# Nanobody variants against a Paracoccaceae LuxR family transcriptional regulator

Target sequence: MTKRLEEVWETLQSSRTLEDVQTVAEQIRDFFDLQHVVYHVVGSSGREYGAFTYDMEWVQRYKEEEYVRIDPVITESLRRFHPLNWKSLDWSSKAAREFYREAVSQGVGQQGMSVPIRGVGGQLALFSVTSGVNDDKWEDFLREHSGDLLLASNYMHQRVSEIMDDDESVQGVMLSPRERDVLSLLASGRSRAEAAERLKISEHTFRVYVDAARHKLGAMNTTHAVAKALANGLIVP

Starting nanobody: QLQLVESGGGLVQAGGSMRLSCAASRNIINYLMGWHRQAPGKQRELVAKIFSGKTRYADSVKGRFTISRDNTKNTVYLQMNSLKVEDTAVYYCAAFDSFSLDEYWGQGTQVTVSS

The site on the regulator spans a helix carrying M56, E57, V59, Q60 and K63, the adjoining loop residue D55, a strand from Y49 to F52, and helical L18 and E19. Numbering is sequential along each chain, with no antibody scheme. All structures and outcomes here are computed, and experiments might show something different.

## CDR2 and CDR3 at the helix and strand

The first mutant changes K to H at position 49, R to L at 56 and S to T at 98. Predicted affinity is far lower, so the start remains the running best. There, binder K49 hydrogen-bonds to target Q60, binder R56 forms a salt bridge with target E57, and binder S98 rests on target M56. The mutant cannot be placed reliably. Removing positive charge beside an acidic patch may contribute.

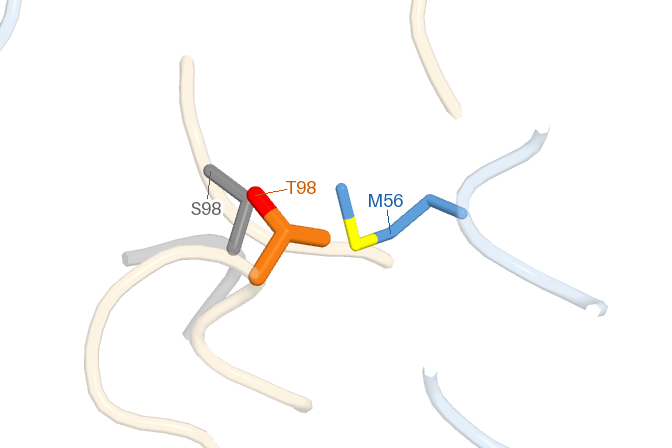
S to T at binder position 98, overlaid on the earlier pose near target M56, with the old side chain gray, the new orange and the target blue. These views use one predicted model apiece and draw its polar contacts as dashes; the description keeps to bonds found in a majority of the models.

With S to F at position 98 and L to Y at 101, the nanobody is much less likely to bind, by the model. The original L101 sits against target F52, V59 and K63. No dependable pose emerges, perhaps because the rings need more room than this surface allows.

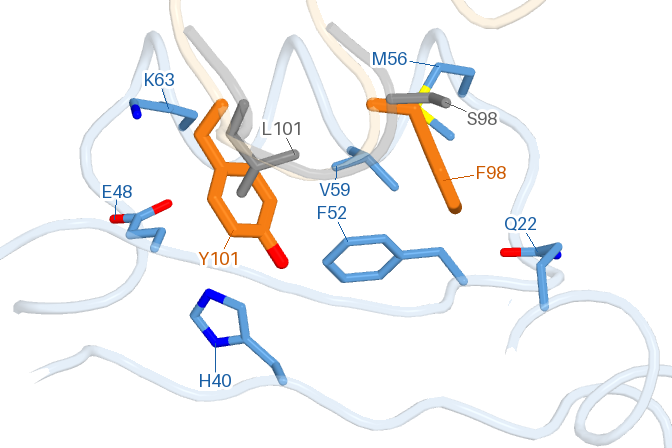
L to Y at 101 and S to F at 98, overlaid near target F52, M56, V59 and K63.

Next come F to V at position 51, S to V at 98 and F to Y at 99, and predicted affinity is again far lower. In the running best, F51 touches target M56, while binder F99 lies against target L18, E19, Q22 and Y49 and pairs its backbone with target G50. The mutant's placement is too uncertain to show which contact suffers.

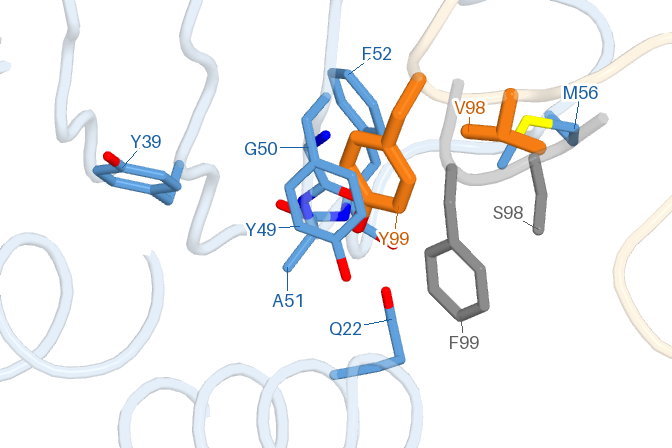
F to Y at 99 and S to V at 98, overlaid near target Q22, Y49, G50 and M56.

Changing F to I at position 51, F to M at 99 and E to T at 103 gives higher predicted affinity, and all three substitutions carry forward. Binder I51 still touches target M56, and binder M99 keeps the old contacts except target Q22. Binder T103 has no steady contact, but replaces a negative charge that lay near target E64. Relief of that repulsion is a plausible reason, though not isolated. Nearby, binder L101 gains target E48 while losing V59 and its hydrogen bond to K63.

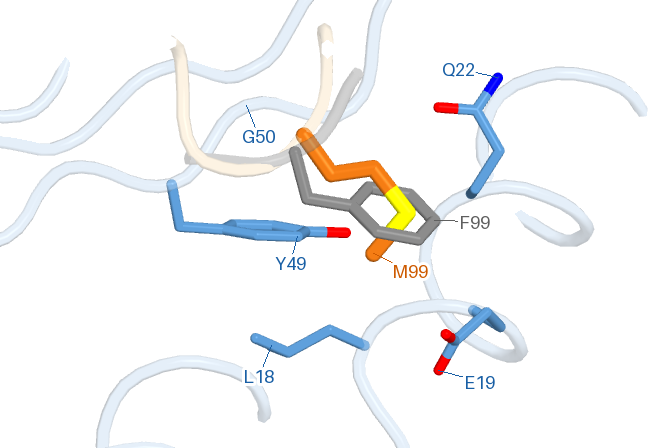
F to M at 99, with target L18, E19, Q22, Y49 and G50.

On this new running best, S to L at position 98 and M to L at 99 make binding far less likely, by the model. Binder S98 had fitted against target M56 and V59, and binder M99 against target L18, E19 and Y49. The mutant has no trustworthy pose; the branched leucines may fit these spaces poorly.

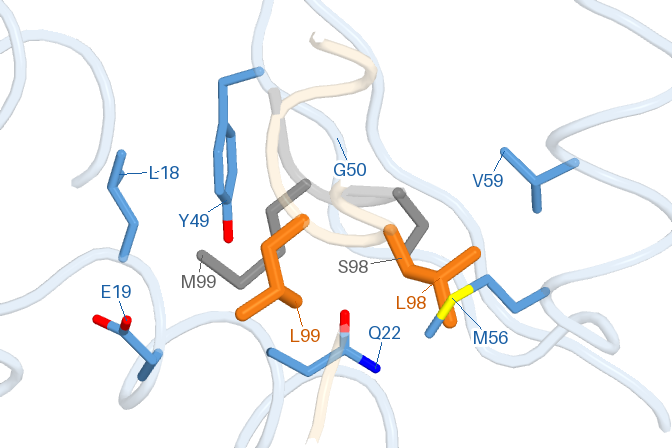
M to L at 99 and S to L at 98, overlaid near target L18, Y49, M56 and V59.

Pairing I to M at position 51 with S to Q at 98 lowers predicted affinity sharply. The nanobody docks differently: its residue 51 leaves target M56 for E19 and Q22, and its Q98 hydrogen-bonds to target Q22, Y49 and G50. Every larger residue tried at 98 accompanies a large loss, suggesting that the original pose needs a small one, although other substitutions always come with it.

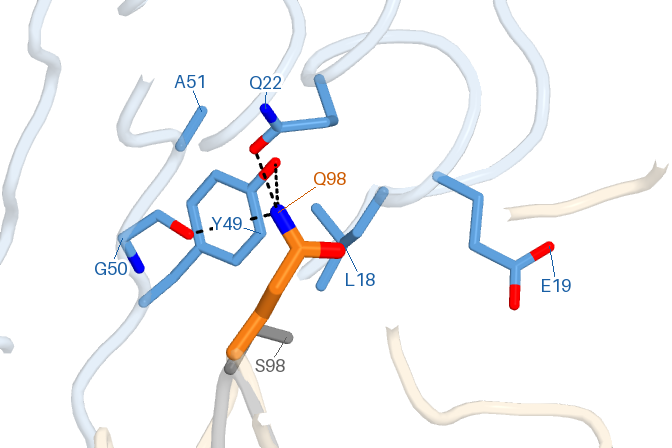
S to Q at 98 near target Q22, Y49 and G50, with the old binder overlaid on the new pose.

## Positions 51, 99 and 100

The next mutant takes I to Y at position 51 and S to M at 100. It is more likely to bind, by the model, and becomes the running best. Binder Y51 trades contact with target M56 for packing and a hydrogen bond at E57. Binder S100 only grazed target E48, whereas the longer methionine reaches target R47. Either added reach could account for the gain.

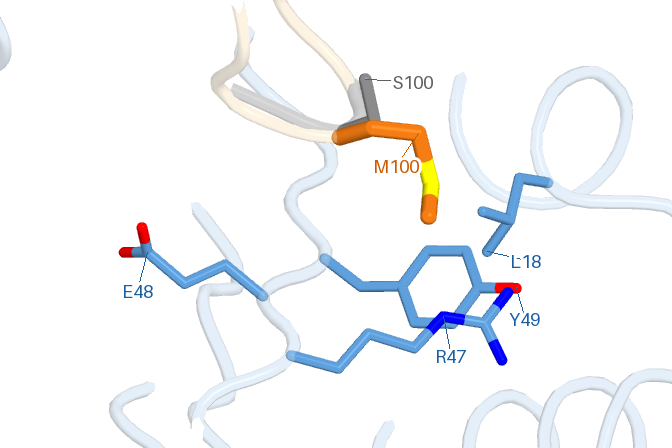
S to M at 100, with target L18, R47, E48 and Y49.

After Y to W at position 51 and M to F at 99, predicted affinity is higher again, and both are kept. The broad ring of binder W51 covers target D55, M56 and E57 and hydrogen-bonds to D55. Binder F99 gives up target E19 but lies against L18, Y49, G50 and A51, retaining the backbone bond. Binder M100 now meets target M164. The aromatic rings probably cover these surfaces more fully, though their contributions cannot be separated.

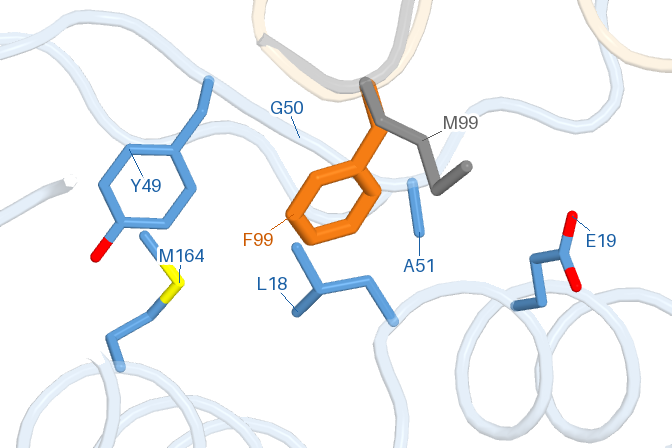
M to F at 99, with target L18, Y49, G50, A51 and M164.

## Position 96 and the surrounding loops

Substituting F to S at position 96 and F to I at 99 leaves predicted affinity much lower. Binder F96 had packed against target V59 and Q60; serine offers only a hydrogen bond to Q60. Binder I99 keeps the backbone bond but loses packing along target Y49 to A51. A new salt bridge from binder D102 to target R47 apparently cannot repay the lost aromatic surface.

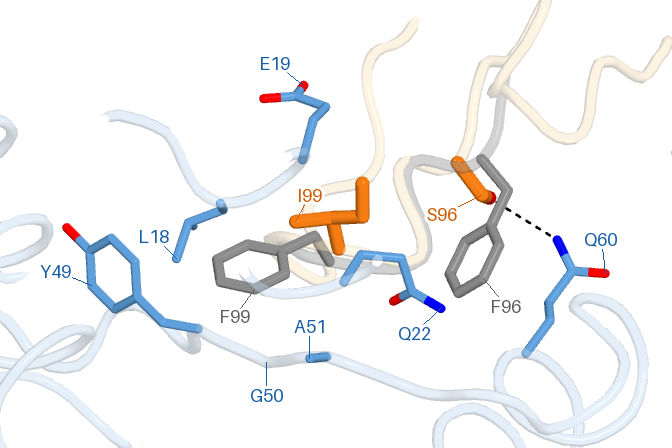
F to I at 99 and F to S at 96, with target L18, Y49, G50 and Q60.

A mutant with N to D at position 30 and F to V at 96 is far less likely to bind, by the model. Binder N30 had hydrogen-bonded to target E19, which aspartate could repel, and valine may be too short to cover target V59 and Q60. Without a reliable pose, both ideas remain inferences.

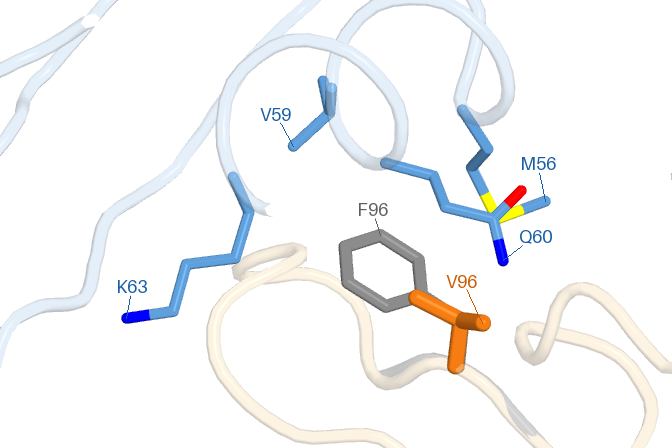
F to V at 96, overlaid near target M56, V59, Q60 and K63.

Together, W to R at position 51, F to I at 96 and F to Q at 99 lower predicted affinity greatly. They remove the rings that lay on the target's helix and strand, which may explain why no convincing arrangement forms.

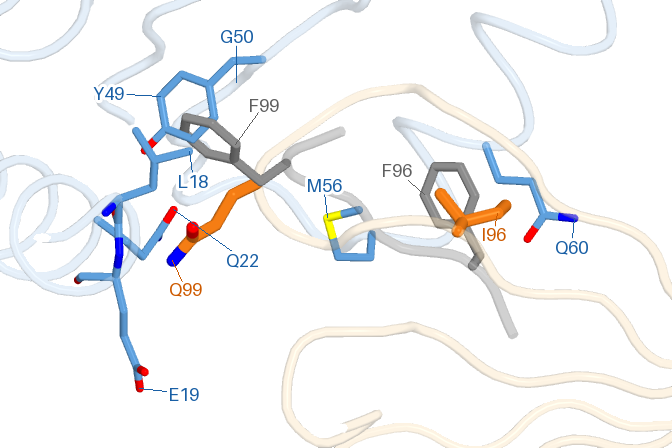
F to Q at 99 and F to I at 96, with target L18, Y49, M56 and Q60.

## CDR2 and the strand contact

For K to Q at position 49 with F to V at 99, predicted affinity is far lower. Binder K49 had a salt bridge to target E57 and a hydrogen bond to Q60; glutamine only hydrogen-bonds to E57. Binder V99 retains target L18 and the backbone bond but loses the strand packing, and binder M100 leaves target M164. Backbone pairing alone seems insufficient.

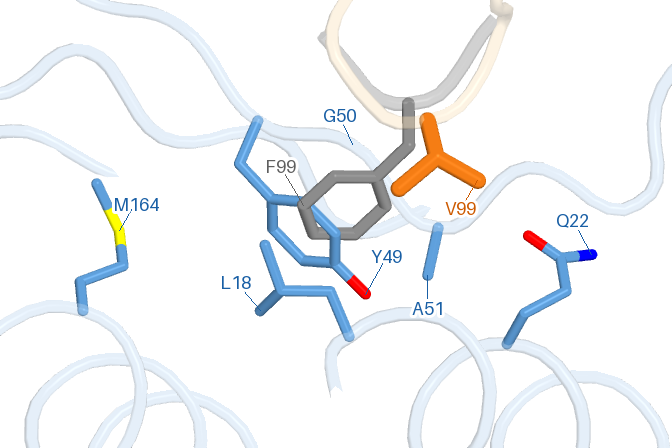
F to V at 99, with target L18, Y49, G50, A51 and M164.

Changing S to R at position 52 and G to T at 53 leaves predicted affinity about the same, and the running best stands. Neither new side chain holds a steady contact. Binder K49 loses its salt bridge and W51 its contacts with target D55, while binder F96 gains target M56 and binder L101 a backbone hydrogen bond to target K63. These shifts may offset each other.

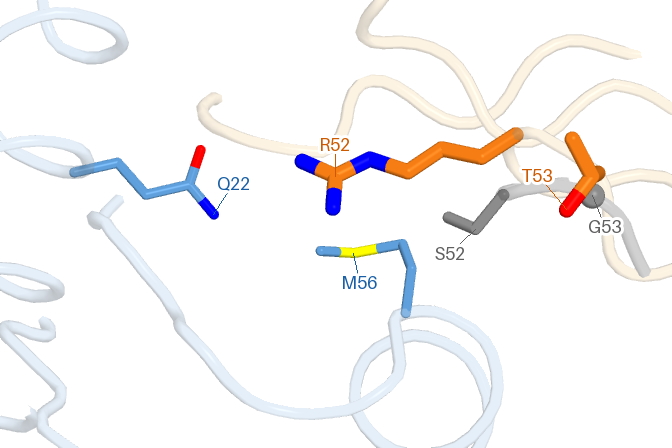
S to R at 52 and G to T at 53, with target Q22 and M56.

With K to Y at position 49 and F to H at 99, binding is much less likely, by the model. Binder Y49 contacts target Q60 but cannot form the salt bridge. Binder H99 touches target Q22 and Y49 and adds a hydrogen bond to the G50 backbone, yet loses target L18 and A51. Binder M100 again leaves target M164. A polar ring may suit this patch poorly, though the lost charge could also matter.

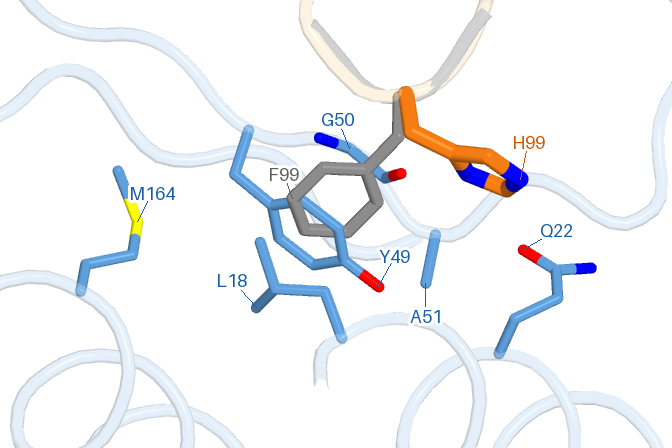
F to H at 99, with target L18, Q22, Y49, G50 and A51.

## The whole interface

The best design overall carries W51, M100 and T103, with F99 restored. Its predicted affinity is far higher than the start's, and its interface is modelled with confidence.

Final nanobody: QLQLVESGGGLVQAGGSMRLSCAASRNIINYLMGWHRQAPGKQRELVAKIWSGKTRYADSVKGRFTISRDNTKNTVYLQMNSLKVEDTAVYYCAAFDSFMLDTYWGQGTQVTVSS

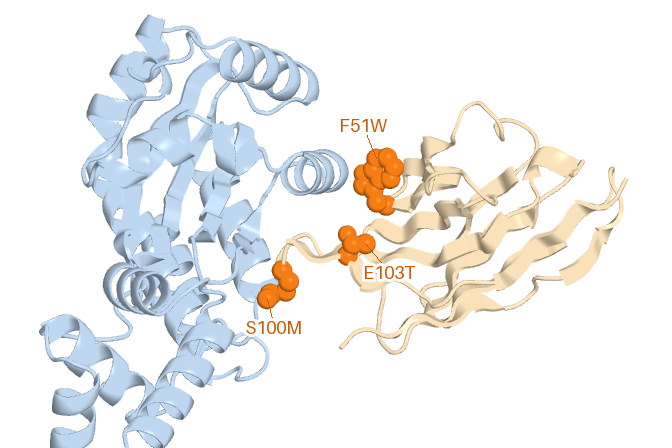
The final complex, target pale blue and binder pale orange, with side chains that differ from the start as orange spheres.

The predictions favor aromatic cover from the binder: W51 over target D55 to E57, F96 on target V59 and Q60, and F99 between target L18 and the strand, its backbone paired with G50. Methionine also appears workable at 99. Binder L32, M100 and L101 extend the nonpolar packing. Positive binder residues K49, K54 and R56 complement target D55 and E57, and neutral binder N30 hydrogen-bonds to target E19.

The predictions disfavor enlarging binder S98, shrinking F96, placing polar or branched aliphatic residues at 99, removing the positive charge at 49, and putting acids at 30 or 103 near target glutamates. Because every mutant combines substitutions, each single-position preference remains an inference.